# Exploring a minibinder for an acyl-CoA thioesterase

The target is an acyl-CoA thioesterase from Microtetraspora.

Target sequence: MDEYAVPIDVRFHDIDGQGHLNSAVYHSYAEHARWCHLRSLGVLPEDLRAGGVGPVLLESTIRYHREVRAGQTIRTTVAYEWAEPHRRTFVLRQAFLSEDGTLAAEMESVCGLLDLRSRTLIPDPRAYLAGLSPAAHDAFGPLDALGALGVAAGDGGAG

Starting binder sequence: MARKAYDAVTEVHTDEDGDPWLVAVVRNKDWSPRNDDVVIKPGDEQDTPDDLAEVDAADDAFWAR

Co-folded model of the target and the binder:
């Protein structure tokens, strides 16, 4: 109720003969939801590309709890967990919820932002993403120093 | 032929009610939890694993028992 979530309609092609979503389909739903979330914050793939940066999935752990049936809608959540300051990675936690709120699966992903020229991870990925739009700043930026300033970032010019 | 960018491992875990469930861990071969100061080789930057046949096989075996 408090996390970003994307409803995804489960197709018959997404379900195996035992009534479970194929493993790759869960990852596809997760990726789709992550980009929907960034788009809702005004961040598009081309914004990352313009900076010479690409996201990279470094590790995922998925736990499968319950069957998912074709014709259902699965809500895929997106929540960021930012790491200690020395890490160049962050965690995405995503739940796959049936319409009645039952947890069908959950995924924990360790992600980074790759500098496409050096092929190394960007230091401070939180700050990088927060700088891509005002909405991203509000969602990812620290409130104690910059929250109010982010709102006032408009250019007055007339001085 | 082509180098696969990740390893996949599956485990069967038991929940608090004693019911088994499957866990899959997929990890980029160029990175480890101990060290973020790595170089990601060209081609290893896949954002979403696109071949999880080993996980699907473990899933099929898990439910066939």
């Amino acid at each position: 109720m408090d996390e970003y979530a994307v409803p995804i309609d489960v197709r018959f092609h997404d379900i195996d003969g035992q009534g479970h979503l194929n493993s790759a389909v869960y990852h596809s739903y997760a990726e789709h939801a992550r980009w929907c979330h960034l788009r809702s914050l005004g961040v598009l793939p081309e914004d990352l590309r313009a900076g010479g940066v690409g996201p990279v999935l470094l590790e995922s752990t998925i736990r499968y709890h319950r069957e998912v049936r074709a014709g259902q809608t699965i809500r895929t959540t997106v929540a960021y967990e930012w790491a200690e300051p020395h890490r160049r990675t962050f965690v995405l936690r995503q739940a796959f919820l049936s319409e009645d709120g039952t947890l069908a699966a959950e995924m924990e992903s360790v992600c980074g932002l790759l500098d496409l020229r050096s092929r190394t991870l960007i230091p401070d990925p939180r700050a990088y993403l927060a700088g891509l739009s005002p909405a991203a700043h509000d969602a990812f930026g620290p409130l104690d120093a910059l929250g109010a300033l982010g709102v006032a970032a408009g250019d007055g010019g007339a001085g | 032929m082509a180098r696969k960018a990740y390893d996949a491992v599956t485990e069967v875990h038991t929940d608090e009610d004693g019911d088994p469930w499957l866990v899959a861990v997929v990890r980029n071969k160029d990175w480890s939890p101990r060290n973020d100061d790595v170089v990601i080789k060209p081609g290893d930057e896949q954002d979403t694993p696109d071949d999880l046949a080993e996980v699907d096989a473990a899933d099929d075996a898990f439910w066939a028992r």

All structures and binding effects described here are predicted by computation, and none has been measured.

## 1. Val23Arg

Problem: The starting binder is our template, which changes only when a variant outranks it. What does Val23Arg do in its second strand?

Solution: The edit is predicted to be neutral. Valine rests against target Arg63, whereas arginine reaches target Thr61 and brings a positive charge near Arg63. New packing may offset the repulsion.

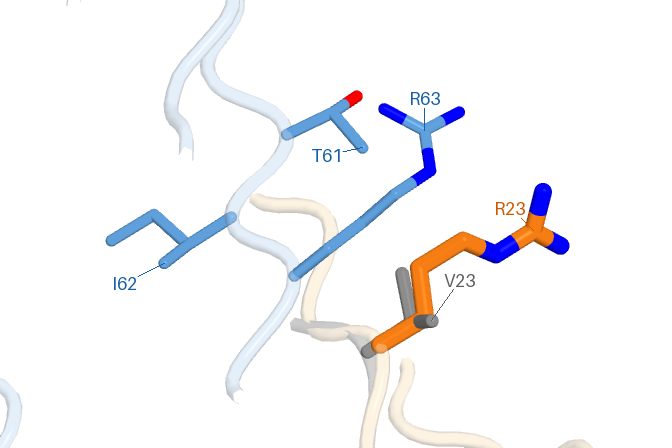
Val23Arg beside target Thr61, Ile62 and Arg63, with the old side chain gray, the new one orange and the target's residues blue. Throughout, dashed lines are the polar contacts of just the one model drawn; the discussion ignores those that don't recur across predictions.

## 2. Glu45Met

Problem: What happens when Glu45Met removes a charge from the binder's long loop?

Solution: Predicted affinity holds steady. A salt bridge to target Arg119 disappears, but methionine touches target Leu116 as well as Leu114, apparently an even trade.

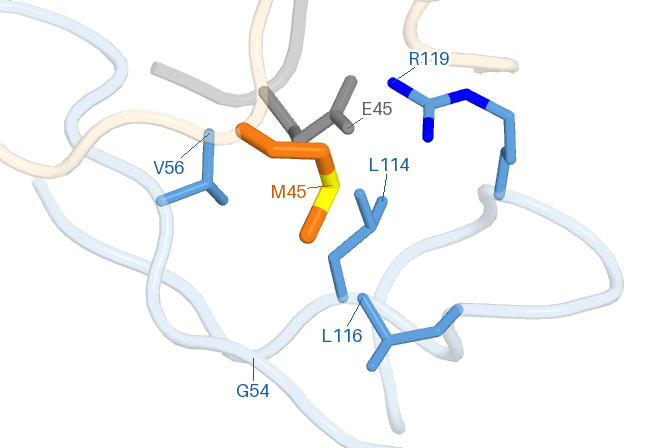
Glu45Met with target Leu114, Leu116 and Arg119.

## 3. Ile40Leu

Problem: Ile40Leu moves a side-chain branch in the same loop. Does the shape matter?

Solution: Predicted affinity is about the same. Leucine keeps the packing against target Leu114 and the backbone hydrogen bonds to target Arg119, and also reaches target Val56. Either hydrophobic shape seems to fit.

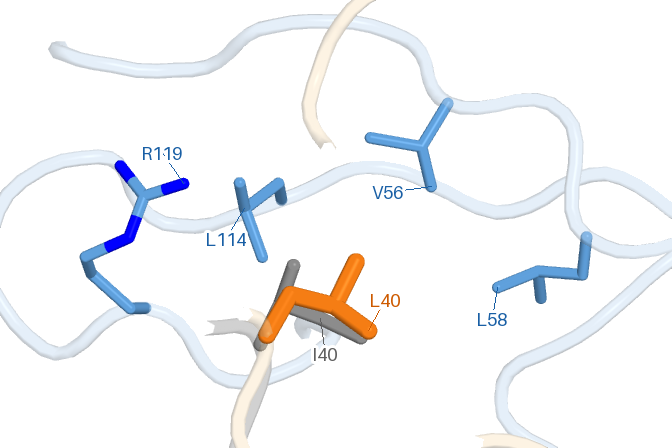
Ile40Leu among target Val56, Leu58, Leu114 and Arg119.

## 4. Ile40Arg

Problem: What if this position takes a positive charge, through Ile40Arg?

Solution: Predicted affinity decreases. The variant cannot be placed reliably on the target, so its contacts are unknown. A charged group plausibly suits neither the hydrophobic Leu114 nor the positive Arg119 of the target.

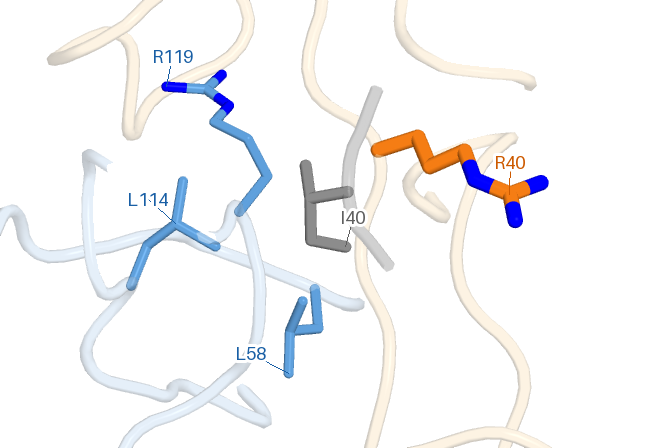
Ile40Arg with target Leu58, Leu114 and Arg119.

## 5. Asp36Glu

Problem: Asp36Glu lengthens an acidic side chain in the loop. What does the extra reach do?

Solution: It is predicted to be neutral. Both acids form a salt bridge with target Arg87 and a hydrogen bond to the backbone of target Arg88. Glutamate also bonds to target Thr89, but binder Trp31 loses touch with that residue.

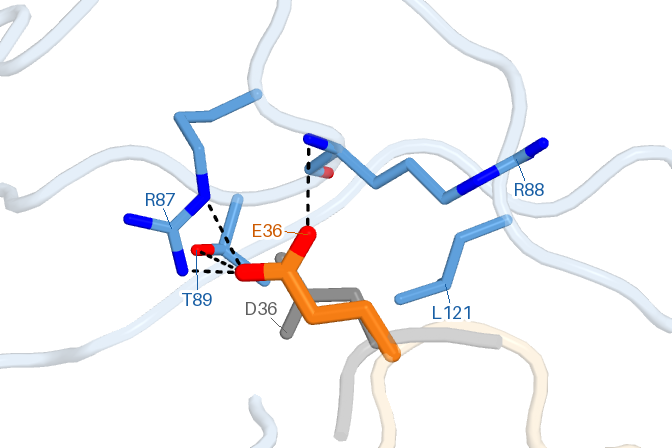
Asp36Glu beside target Arg87, Arg88 and Thr89.

## 6. Asp7Asn

Problem: In the binder's first strand, Asp7Asn turns an acid into an amide. How does the complex respond?

Solution: The edit is predicted to destabilize it severely. Asp7 has no consistent target contact, and the variant has no dependable binding arrangement, so contacts cannot explain this. Perhaps the aspartate supports the binder's own fold.

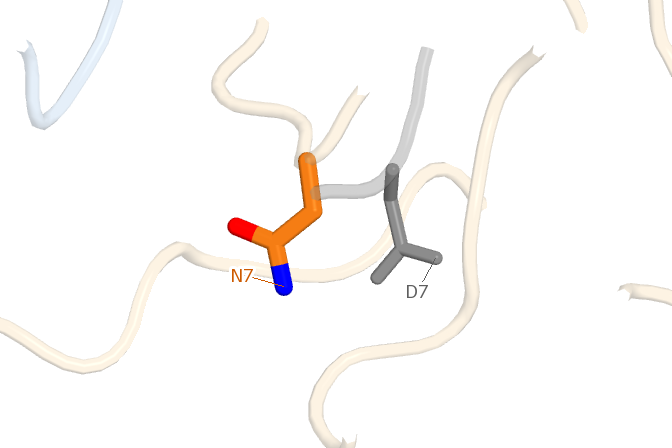
Asp7Asn, with no target residue near enough to draw.

## 7. Arg27His

Problem: How does the shorter, mostly uncharged side chain of Arg27His fare in the second strand?

Solution: Predicted affinity barely moves. Arginine's packing and salt bridge with target Glu59 give way to a hydrogen bond from histidine, suggesting that a polar partner is enough here.

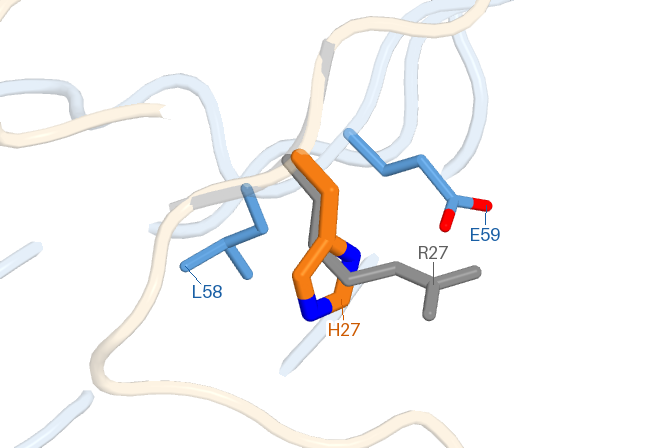
Arg27His near target Leu58 and Glu59.

## 8. Asp37Trp

Problem: Asp37Trp puts a large aromatic group into the loop. What follows?

Solution: Predicted affinity decreases sharply. Aspartate forms a salt bridge with target Arg88, which tryptophan cannot do, and the variant's placement is uncertain. The cause could be the added bulk or an altered loop shape as easily as the missing charge.

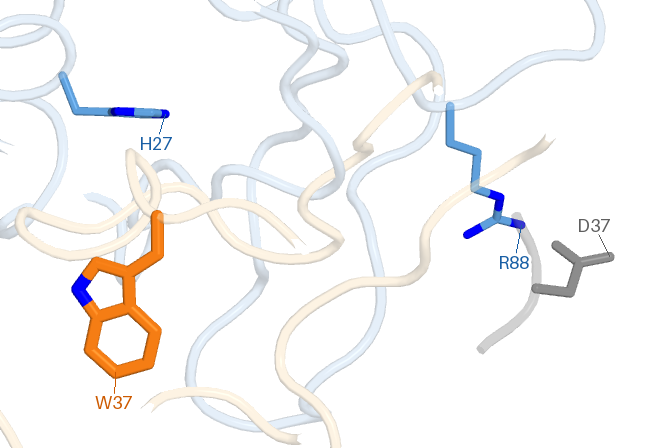
Asp37Trp overlaid on the template's pose, with target His27 and Arg88.

## 9. Asp59Leu

Problem: On the binder's helix, Asp59Leu exchanges an acid for a hydrophobic residue. Which does the target prefer?

Solution: Leucine is predicted to stabilize the complex, and this variant becomes the template. Aspartate sits close to the negatively charged target Asp16, while leucine settles against target Ser23 and Tyr64. The edit probably both relieves repulsion and adds useful packing.

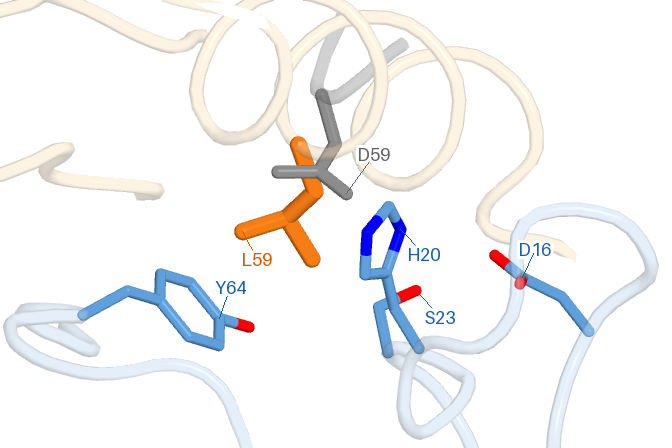
Asp59Leu among target Asp16, His20, Ser23 and Tyr64.

## 10. Asp56Tyr

Problem: One helical turn away, what does Asp56Tyr do?

Solution: The predicted effect is neutral. Aspartate's hydrogen bonds to target Ser23 are replaced by tyrosine packing against Ser23 and its neighbour Ala24. Binder Leu52 and Val55 lose contacts with that patch, so the ring may simply take over their work.

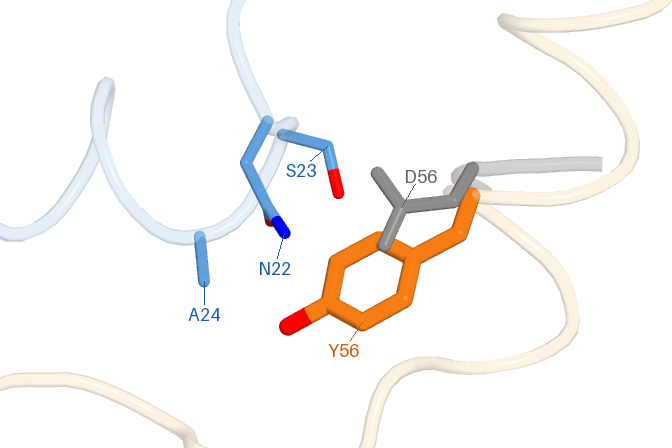
Asp56Tyr beside target Asn22, Ser23 and Ala24.

## 11. Ile40Asp

Problem: Back in the loop, how does the negative charge of Ile40Asp fare?

Solution: It is predicted to be strongly deleterious. Aspartate gains a salt bridge to target Arg119 but loses the backbone hydrogen bonds to it, along with the packing on target Leu114. Other loop contacts go too. Taken with the leucine and arginine variants, this suggests that the loop needs a hydrophobic anchor.

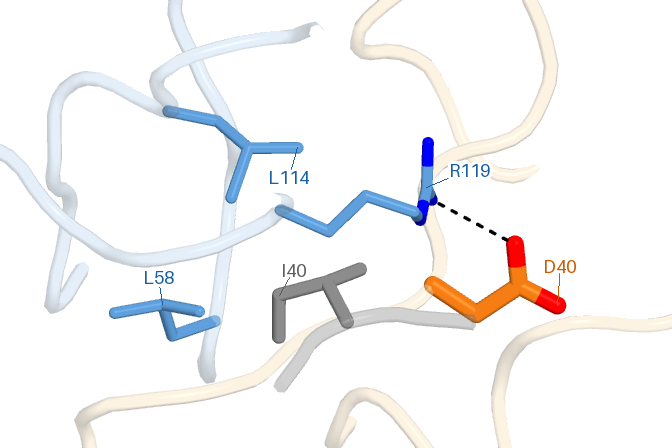
Ile40Asp with target Leu58, Leu114 and Arg119.

## 12. Trp21Val

Problem: Trp21Val shrinks a side chain in the second strand. What would you expect?

Solution: Predicted affinity increases, and the edit joins Asp59Leu in the template. Valine retains tryptophan's contacts with target Arg63 and His65 and adds Tyr64 between them, while binder Val23 gains contact with Arg63. Valine's preference for strands may help the two chains sit together.

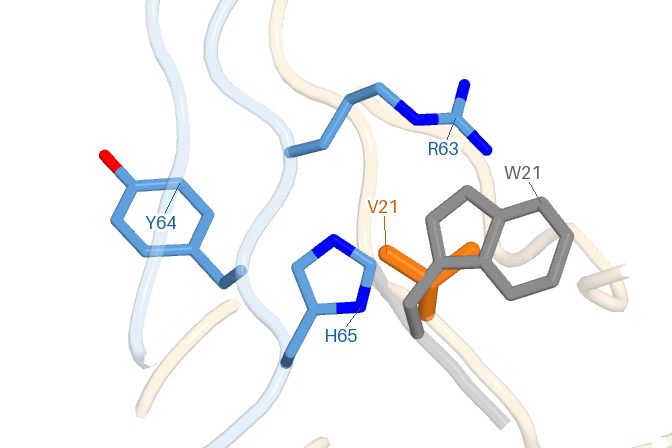
Trp21Val against target Arg63, Tyr64 and His65.

## 13. Lys41Pro

Problem: What comes of restricting the loop's backbone with Lys41Pro?

Solution: Predicted affinity is essentially unchanged. Either residue forms a hydrogen bond to target Arg119 through its backbone, so the lysine side chain appears dispensable.

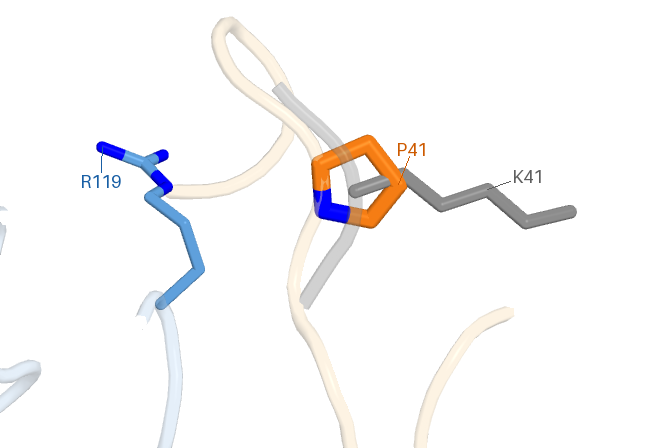
Lys41Pro next to target Arg119.

## 14. Val25Thr

Problem: Val25Thr swaps a methyl for a hydroxyl in the second strand. Does polarity matter here?

Solution: The swap is predicted to be neutral. Threonine still lies against target Glu59 and turns the packing with target Thr61 into a hydrogen bond. That bond may only repay the cost of taking the hydroxyl out of water.

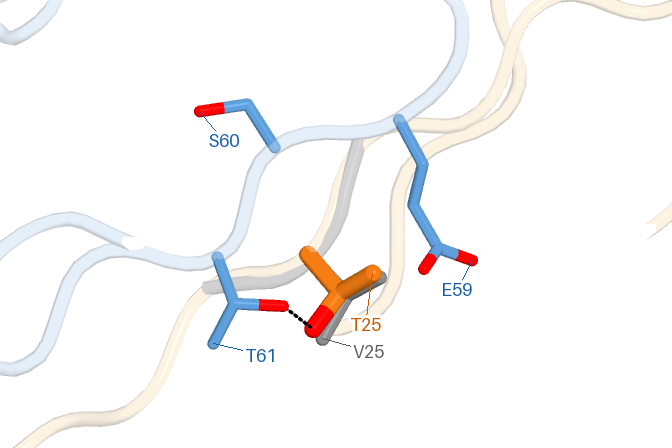
Val25Thr alongside target Glu59, Ser60 and Thr61.

## 15. Val23Ala

Problem: What happens when Val23Ala trims the same strand?

Solution: There is little change in predicted affinity. Valine leans on target Arg63, while alanine only grazes it and the adjacent Ile62. Since arginine is also tolerated, this side chain probably contributes little.

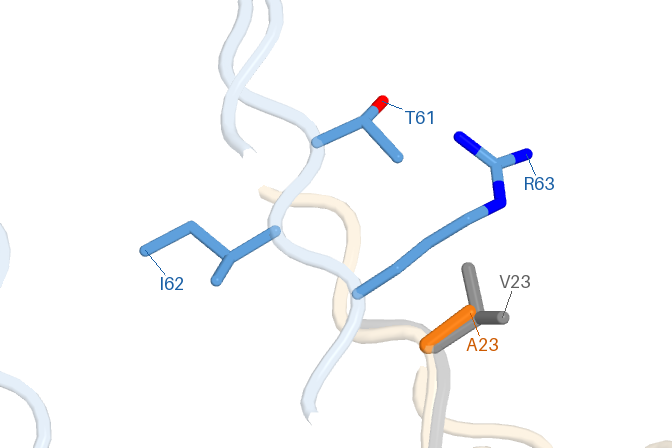
Val23Ala with target Thr61, Ile62 and Arg63.

## 16. Asp47Pro

Problem: Asp47Pro places a proline in the loop shortly before the helix. How does the variant compare?

Solution: It is predicted to stabilize the complex greatly and becomes the template. Aspartate presses against the like-charged target Glu31, touches target Pro55 and bonds through its backbone to target Arg34. Proline merely brushes target His27 and Leu57.

The gains appear elsewhere in the loop. Binder Glu45 forms a backbone hydrogen bond with target Leu57, and binder Val38 and Ile40 meet target Leu121 and Val56, respectively. Some contacts go, including the salt bridge from binder Asp37 to target Arg88. Removing repulsion and stiffening the backbone likely let the loop seat better, though the two effects cannot be separated.

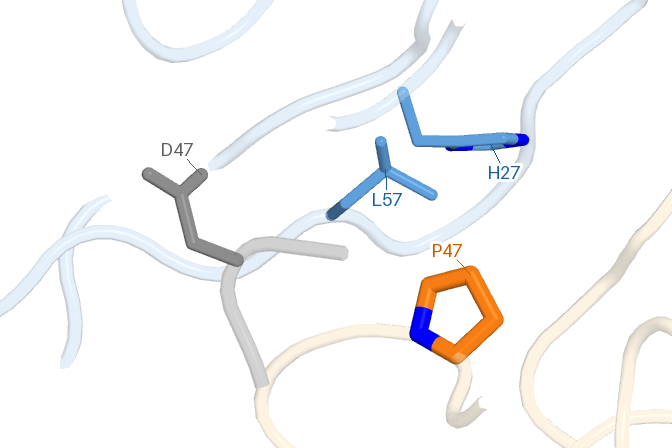
Asp47Pro near target His27 and Leu57, with the old binder overlaid on the new pose.

## 17. Ile40Leu

Problem: Does Ile40Leu behave differently on this template?

Solution: Again it is predicted to be neutral. Leucine preserves the contacts with target Val56, Leu114 and Arg119 and adds target Leu58. Isoleucine apparently covers this hydrophobic patch well enough already.

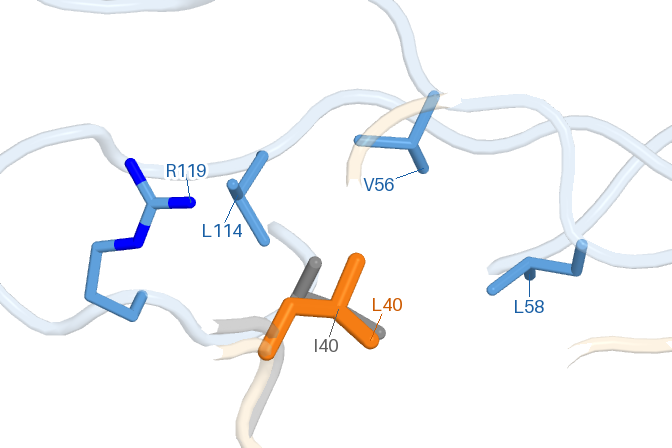
Ile40Leu amid target Val56, Leu58, Leu114 and Arg119.

## 18. Asp36Ser

Problem: Asp36Ser leaves a small, uncharged side chain in the loop. What is the effect?

Solution: Predicted affinity stays level. Serine still touches target Arg88 but gives up the salt bridge to target Arg87. With glutamate and serine both tolerated, that bridge seems optional.

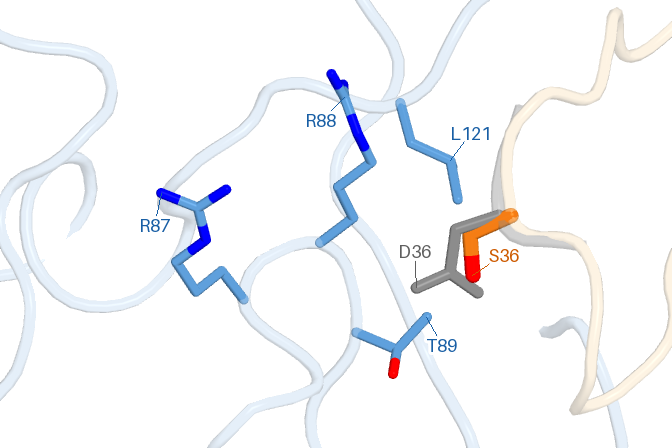
Asp36Ser beside target Arg87, Arg88 and Thr89.

## 19. Asp7Asn

Problem: What does the first-strand edit Asp7Asn do in the present template?

Solution: Once more, predicted affinity decreases steeply, and no trustworthy bound arrangement emerges. Asp7 still lacks a steady partner on the target, so a role within the binder remains plausible but unproven.

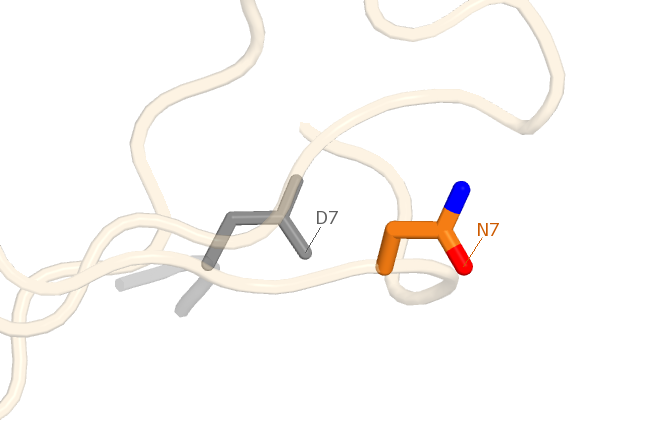
Asp7Asn overlaid on the template's pose, with no target residue close enough to show.

## What this target wants from a binder

The best design combines Trp21Val, Asp47Pro and Asp59Leu. Its predicted affinity is far higher than that of the start, and its interface is modelled with confidence.

Final binder sequence: MARKAYDAVTEVHTDEDGDPVLVAVVRNKDWSPRNDDVVIKPGDEQPTPDDLAEVDAALDAFWAR

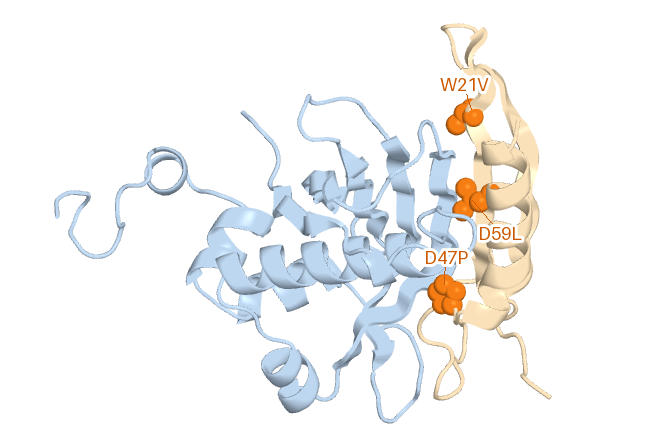
The whole final complex, with the target pale blue, the binder pale orange and the side chains that differ from the start as orange spheres.

The predictions favor a binder strand whose Leu22, Ala24, Val26 and Asn28 pair backbone to backbone with target Tyr64, Ile62, Ser60 and Leu58. Along the binder strand, valine is preferred to tryptophan at position 21, while positions 23, 25 and 27 tolerate the alternatives tried.

In the binder's loop, they favor isoleucine or leucine at position 40, against target Val56 and Leu114, and proline at 47 in place of an acid beside target Glu31. On the binder's helix, they favor a hydrophobic leucine at 59, against target Ser23 and Tyr64, over an acid near target Asp16.

The binder edits to avoid are a charge at position 40, tryptophan at 37 and asparagine in place of Asp7. Individual salt bridges from binder positions 27, 36 and 45 can be traded away with little predicted cost, so backbone pairing, hydrophobic anchoring and keeping acids apart appear to matter more.